# Designing a minibinder for a lipocalin-like protein

The target is a lipocalin-like domain-containing protein from Bacteroidota.

Target sequence: MKSKLFSLALLILIIAGCKKEDETSTPIAPVGCSSILPNKLSVKVDGQSWCADQTCFGDLAIVMTINGINSNGSTLTLELDDFTPGTYPINQDQNHILYTSSLAMAYESTNSNAGTLVITSNDTTSNLIKGTINSTLHNPLGGDVALTEGTFSIYYTE

Starting binder sequence: DDDDDDRREYRRDIRLALAELQSEAASFLIAAKANGSNNIDEFRRRFQREVDGLAEYFEKRYNEDAGDKYRIRAERFFDFIMEHFRN

Here is the predicted structure of the unmutated complex.
């Protein structure tokens, strides 16, 4: 698990000199993920910042899907049944989340531990949907991961 | 009723099949970034073969609607991924 993300963080610190010469190690939570993409999807995965900085898009075809890929290869996919302002459950049957780690371990939302989806707005003129997510995801072999402080702002295609 | 139960079952199966496809695409993108462009035409052919095979599987396992839904979602996902390579 301590793979490419750890190595990348080490490389960034060496190159950028962000360690501040005062020799503060990186025991502090990573700085927030920053993405230049127009679509934003970010979350904390077990307290560690994650964002869709490689690819981020939304599509309303059969259902509303929001897809994000992090440059370390991990992915986050939301399959939304609800896309009008409101608060809704996240589980296996209604508003589903799938997180695939950089080691290809897939965690999904469950009925036994439902999460929370908040749609804060959906401007159907510009096709811009915004909201938040919090959910504990499960894999039979890998156990649980907690998604907290999740936010999205997505221009979706139809 | 029975139609609702079938739709719920293949919806979940489609979701899992898409997750595998998405993980494969993510791996391809990372490899392309790290080593320069990979053979995009070969990736496109593998992607299409996999999508066609799984769409046929869903059609035979469940019904035509299941096959169509998988294909639509998979091909739209691929189009978004390929836009990344164009831009």
């Amino acid at each position: 698990m301590k793979s490419k993300l750890f190595s990348l963080a080490l490389l960034i610190l060496i190159i950028a000199g962000c360690k501040k010469e005062d020799e503060t190690s990186t025991p502090i939570a990573p700085v927030g993920c920053s993405s230049i993409l127009p679509n934003k999807l970010s979350v904390k995965v077990d307290g560690q910042s994650w964002c869709a900085d490689q690819t981020c898009f939304g599509d309303l075809a059969i259902v509303m899907t929001i897809n994000g890929i992090n440059s370390n290869g991990s992915t986050l996919t939301l399959e939304l049944d609800d896309f009008t302002p409101g608060t809704y459950p996240i589980n296996q049957d209604q508003n589903h989340i799938l997180y695939t780690s950089s080691l290809a371990m897939a965690y999904e939302s469950t009925n036994s531990n439902a999460g929370t989806l908040v749609i804060t707005s959906n401007d159907t003129t510009s096709n811009l949907i915004k909201g938040t997510i919090n959910s504990t995801l499960h894999n039979p072999l890998g156990g649980d991961v907690a998604l907290t402080e999740g936010t999205f702002s997505i221009y979706y295609t139809e | 009723d029975d139609d609702d139960d079938d739709r719920r079952e293949y919806r979940r199966d489609i979701r899992l099949a898409l997750a595998e496809l998405q993980s494969e695409a993510a791996s391809f993108l990372i490899a392309a970034k790290a080593n320069g462009s990979n053979n995009i035409d070969e990736f496109r052919r593998r992607f299409q073969r996999e999508v066609d095979g799984l769409a046929e599987y869903f059609e035979k396992r469940y019904n035509e609607d299941a096959g169509d839904k998988y294909r639509i979602r998979a091909e739209r996902f691929f189009d978004f991924i390929m836009e990344h390579f164009r831009n």

All structures and outcomes here are computed, so they reflect predicted interface quality and not measured affinity.

## L29K

What happens if the binder's Leu29, in helix 1, becomes lysine? The leucine only grazes the target's Thr55 and Ile69.

Result: The replacement is predicted to be very harmful and is dropped. No reliable binding pose emerges. Lysine may bring charge into a spot that needs a nonpolar side chain, possibly for the binder's own fold.

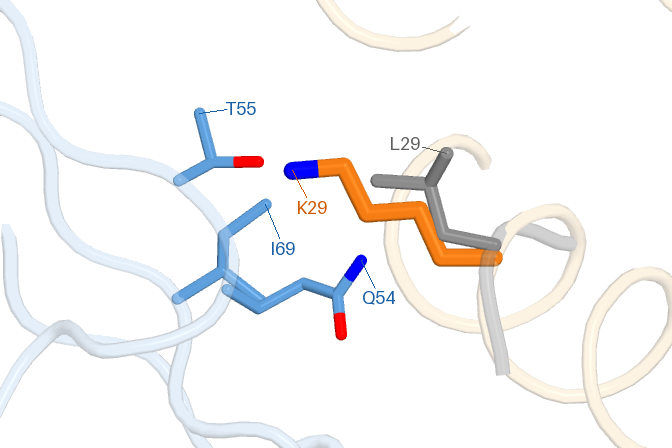
L29K on the earlier pose near target Gln54, Thr55 and Ile69, with the old side chain gray, the new one orange and target residues blue. Dashes in these pictures mark polar contacts in a single prediction; the description keeps to bonds found in a majority of the models.

## R11M and A26H

How does helix 1 respond to methionine at 11 and histidine at 26? Arg11 forms salt bridges with the target's Glu79 and Asp81, while Ala26 rests against its Ile69 and Gly73.

Result: The pair comes out far behind in the prediction and is discarded. The pose becomes uncertain. Methionine cannot form salt bridges and histidine may crowd a close fit, but either could be responsible.

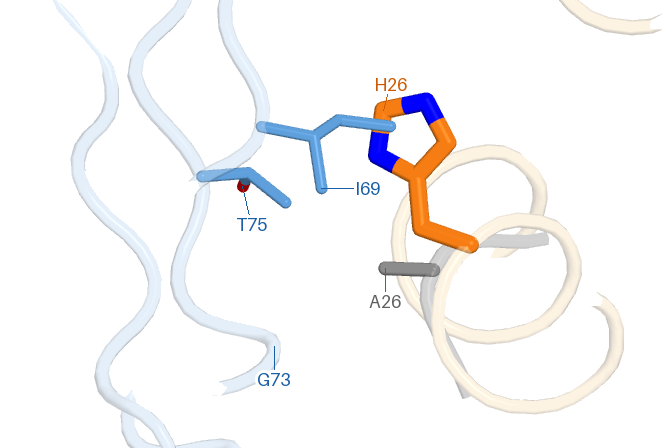
A26H laid onto the earlier pose, beside target Ile69, Gly73 and Thr75.

## R73M

Can methionine stand in for the binder's Arg73? This helix 3 residue lies against the target's Ile62 and pairs with its Glu79.

Result: This variant is computed to be strongly unfavorable and is not kept. It has no dependable pose. Methionine preserves a long, flexible side chain, so the missing positive charge is the likely problem.

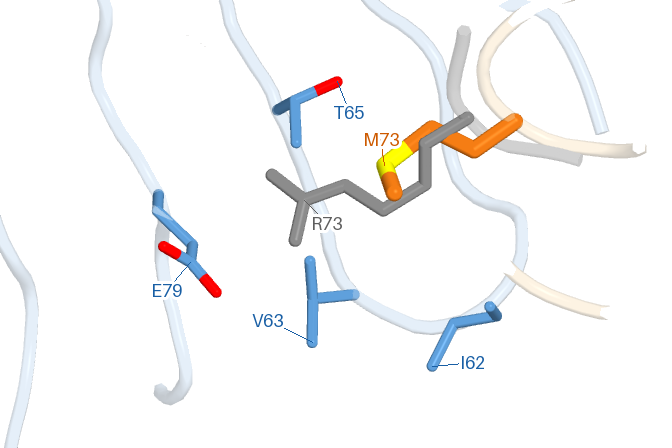
R73M laid onto the earlier pose, near target Ile62, Val63, Thr65 and Glu79.

## Q22M and F80I

What follows from placing methionine at binder position 22 and isoleucine at 80? Gln22 hydrogen-bonds to the target's Asn67 and Thr77. Phe80, in helix 3, sits against its Phe57, Asp59 and Thr157.

Result: Together the replacements are predicted to be very harmful, and neither stays. The model cannot place the binder with confidence. Methionine may fit poorly, or isoleucine may cover less surface than the ring; this variant cannot tell us which.

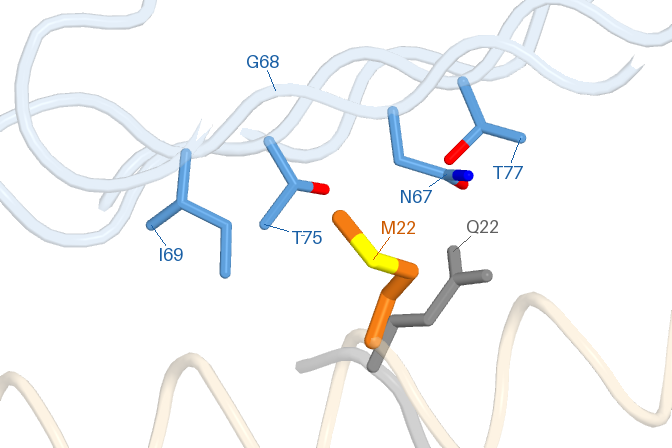
Q22M near target Asn67, Ile69, Thr75 and Thr77.

## R76K

Does it matter which basic residue occupies binder position 76? Arg76, in helix 3, touches the target's Asp59 and Ala61 and forms a salt bridge with Asp59.

Result: Lysine comes out behind in the prediction, so arginine stays. Lys76 retains the salt bridge but loses Ala61, and the binder's Phe77 loses the target's Asn67. Arginine's broader tip may fit this surface better.

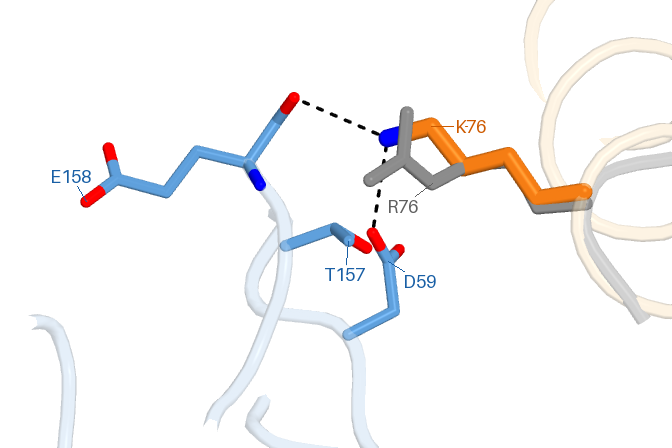
R76K near target Asp59, Thr157 and Glu158, with the old binder laid onto the new pose.

## R7E

What does reversing the charge of the binder's Arg7 do? It sits early in helix 1 and has no consistent contact with the target.

Result: R7E is predicted to be helpful and joins the best design so far. Glu7 also makes no lasting contact, and the binder's Phe77 parts from the target's Asn67, so contacts do not explain the gain. Glutamate might steady the helix by pairing with nearby arginines.

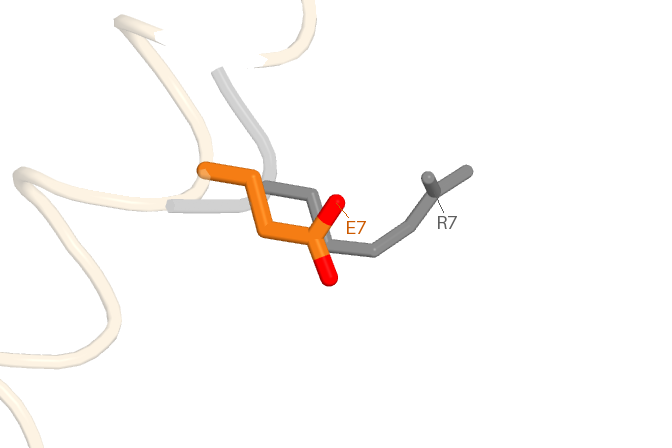
R7E, with no target residue close enough to be drawn.

## R12Q

How does neutral glutamine fare in place of the binder's Arg12? This helix 1 arginine forms a salt bridge with the target's Glu108.

Result: The replacement is predicted to be harmless but brings no gain, so Arg12 remains. Gln12 merely brushes the target's Gln92 and Glu108, suggesting that this salt bridge contributes little.

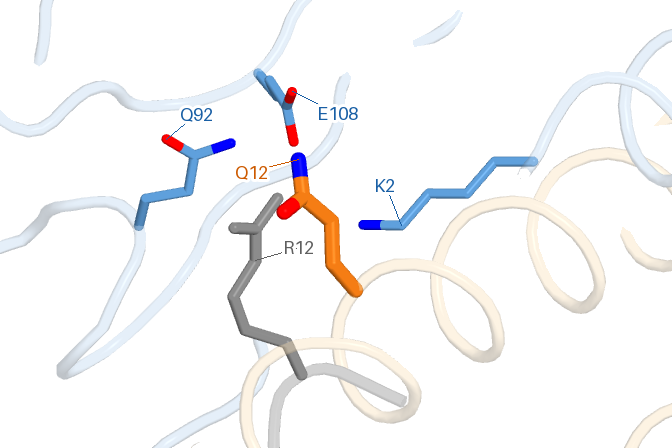
R12Q near target Lys2, Gln92 and Glu108.

## R15F

What if the binder's Arg15, in helix 1, becomes phenylalanine? The arginine lies against the target's Glu79 and His96, forms a salt bridge with Glu79 and hydrogen-bonds to the Gln92 backbone.

Result: R15F is computed to be favorable and is carried forward. The ring nestles among the target's Thr77, Glu79, His96, Ile97 and Leu98. The pose shifts: the binder's Arg12 meets His96, and its Gln22 now hydrogen-bonds to the Gly68 backbone instead of Asn67, which it still touches. A flat ring of this size probably fills the partly nonpolar patch well enough to outweigh the lost polar bonds.

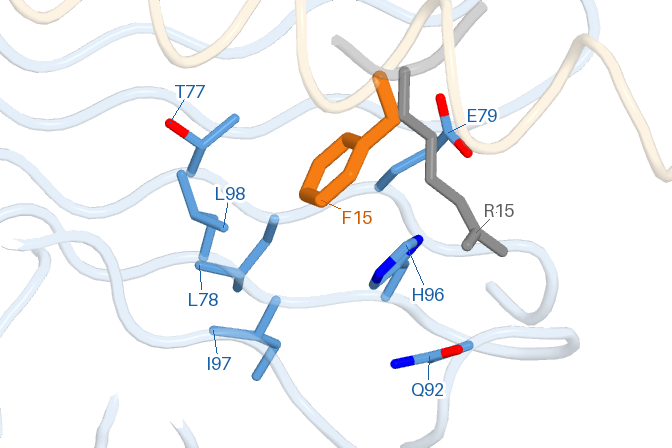
R15F among target Thr77, Glu79, Gln92, His96, Ile97 and Leu98.

## F15W and E24A

What is the effect of tryptophan at binder position 15 with alanine at 24? Phe15 occupies the target patch around His96 and Leu98, whereas Glu24 has no regular target partner.

Result: The variant falls far behind in the prediction and is set aside. No trustworthy pose is found. Tryptophan may be too large for the patch, though an effect of E24A cannot be excluded.

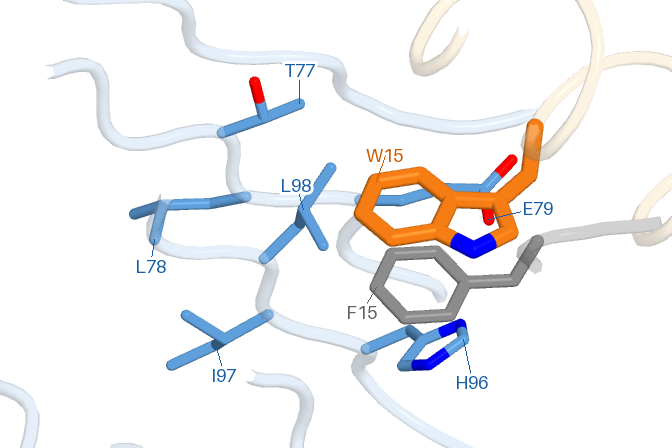
F15W near target Thr77, Glu79, His96, Ile97 and Leu98.

## E56I

Does isoleucine at binder position 56 make a difference? Glu56, in helix 2, makes no sustained contact with the target.

Result: The change is computed to be neutral and is not adopted. The pose moves, but Ile56 also stays clear of the target, which probably explains the indifference.

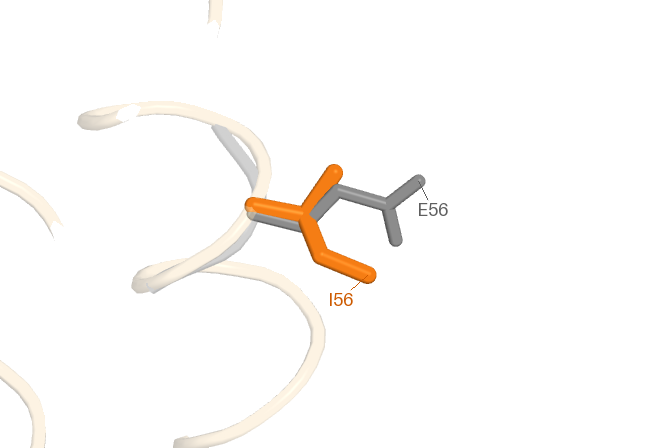
E56I with the old binder laid onto the new pose and no target residue close enough to be drawn.

## R46N and L54F

How do asparagine at 46 and phenylalanine at 54 affect the binder? Arg46 and Leu54 both lie in helix 2, without steady target contacts.

Result: The combination is computed to be highly unfavorable and is dropped. Asn46 stays off the target, while Phe54 meets Leu8 near the target's N-terminus. In the shifted pose, the binder's Arg73 gains a hydrogen bond to Thr65, but its Arg11 loses the Glu79 salt bridge and its Lys33 loses a hydrogen bond to Gln54. Either replacement might disturb how the helices sit together.

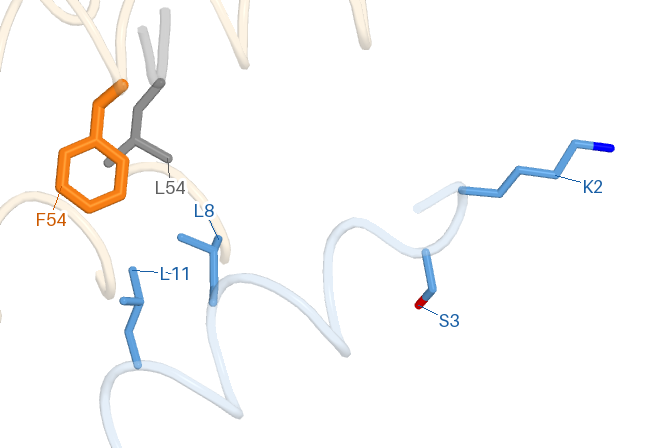
L54F near target Lys2, Ser3, Leu8 and Leu11.

## R11Y

What does tyrosine do at binder position 11? Arg11 pairs with the target's acidic Glu79 and Asp81.

Result: R11Y is predicted to be very harmful, and arginine is retained. The binder has no convincing pose. Tyrosine, like the earlier methionine, lacks the positive charge that these acids appear to require.

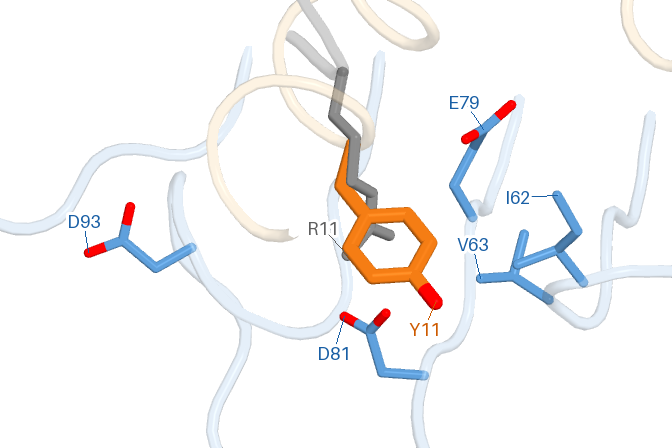
R11Y near target Ile62, Val63, Glu79, Asp81 and Asp93.

## Q22V and H84Y

What comes of valine at binder position 22 with tyrosine at 84? Gln22 touches the target's Asn67, Ile69 and Thr75, and hydrogen-bonds to Thr77 and the backbones of Gly68 and Leu76. His84, late in helix 3, just reaches the target's Thr55.

Result: This pair comes out ahead in the prediction, and both enter the best design so far. Val22 keeps the contacts with Asn67, Ile69 and Thr75 without the hydrogen bonds. Tyr84 lies against the target's Gln54, hydrogen-bonding to its side chain and backbone, and the binder's Ile30 gains contact with Asn72. Valine's compact shape and tyrosine's reach may both help, but neither is tested alone.

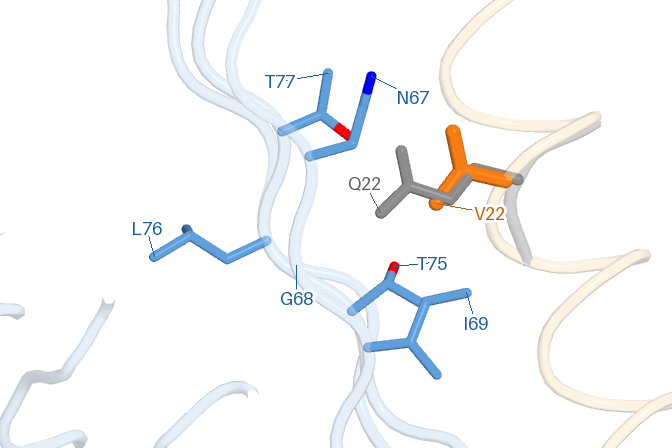
Q22V near target Asn67, Gly68, Ile69, Thr75, Leu76 and Thr77.

## S23A

Does the hydroxyl of the binder's Ser23 matter? This helix 1 residue skims the target's Thr75 and Thr100.

Result: Its removal is predicted to be harmless, with no advantage, so serine stays. Ala23 settles against Thr100. Either small side chain seems to suffice here.

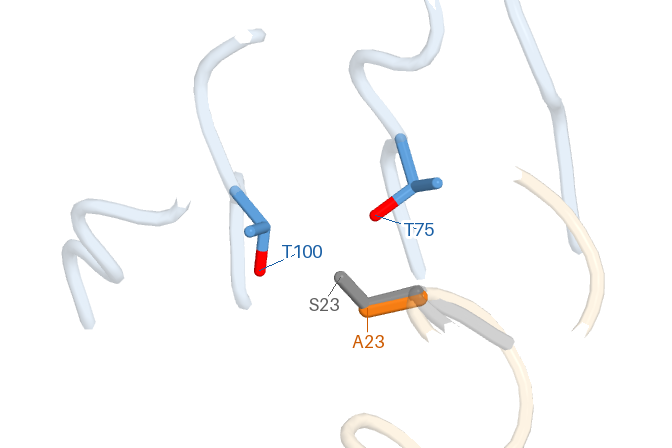
S23A beside target Thr75 and Thr100.

## E20G and S23A

What if glycine at binder position 20 accompanies alanine at 23? Glu20 has no persistent target contact, and Ser23 lightly touches the target's Thr75 and Thr100.

Result: The variant comes out level in the prediction and is not taken forward. Gly20 makes no steady contact, Ala23 grazes both threonines, and the binder's Arg76 rests against the target's Asp59. Neither replaced side chain appears important to the interface.

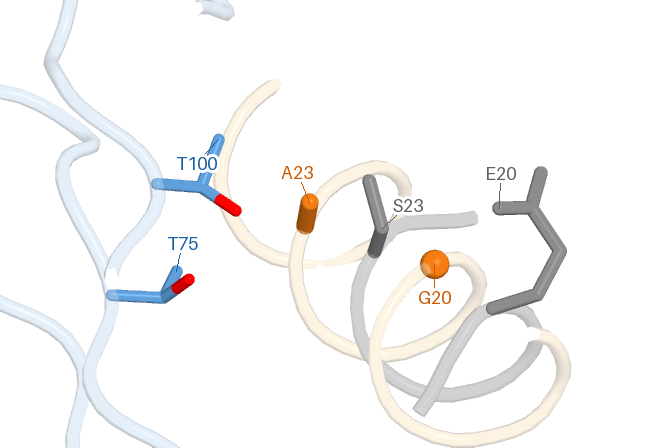
S23A and E20G, with target Thr75 and Thr100.

## F15M

How does methionine compare with the binder's Phe15? The ring contacts the target's Thr77, Glu79, His96, Ile97 and Leu98.

Result: Methionine is computed to be strongly unfavorable, so phenylalanine remains. Met15 reaches the same residues except Glu79, and the pose shifts. The binder's Arg8 gains a salt bridge with Asp93 and its Arg12 leans on Glu108. However, its Arg11 loses the Glu79 salt bridge, Ala19 leaves Thr77 and Ile30 leaves Asn72. Nonpolar character alone seems insufficient; the rigid ring probably helps position helix 1.

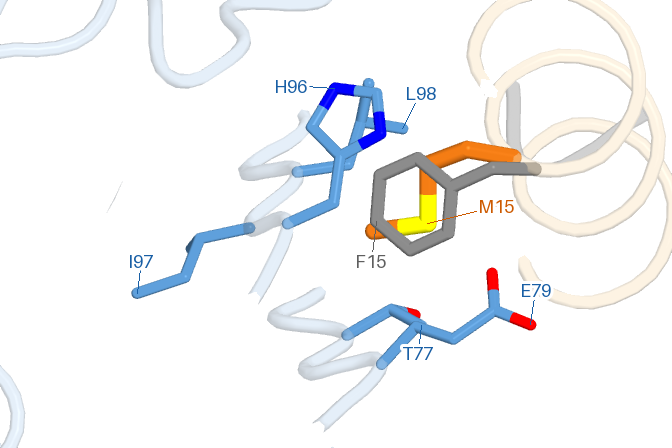
F15M near target Thr77, Glu79, His96, Ile97 and Leu98, with the old binder laid onto the new pose.

## The final design

The best design overall carries R7E, R15F, Q22V and H84Y. It comes out far ahead of the start in the prediction, with a confidently modelled interface.

Final binder sequence: DDDDDDEREYRRDIFLALAELVSEAASFLIAAKANGSNNIDEFRRRFQREVDGLAEYFEKRYNEDAGDKYRIRAERFFDFIMEYFRN

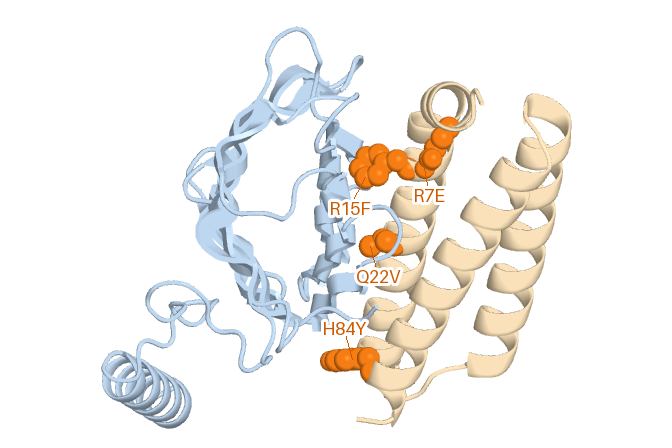
The final complex, with the target pale blue, the binder pale orange and side chains that differ from the start as orange spheres.

## What this target wants from a binder

Binder helices 1 and 3 carry the interface. The predictions favor arginine at 11, facing the target's Glu79 and Asp81, at 73, facing Glu79, and at 76, facing Asp59. At 15 they favor phenylalanine against the patch around the target's His96, Ile97 and Leu98.

They also favor Val22, beside the target's Ile69, together with Tyr84 at its Gln54. The binder's Ala26 and Phe80 are worth retaining, although each is changed only in a pair. Away from the interface, glutamate is preferred to arginine at 7, while positions 12, 20, 23 and 56 tolerate the replacements tried.

The predictions argue against removing the charge at 11 or 73, using lysine at 29 or 76, or putting methionine at 15. Tryptophan at 15 and the R46N and L54F pair also call for caution, though their individual effects remain unresolved.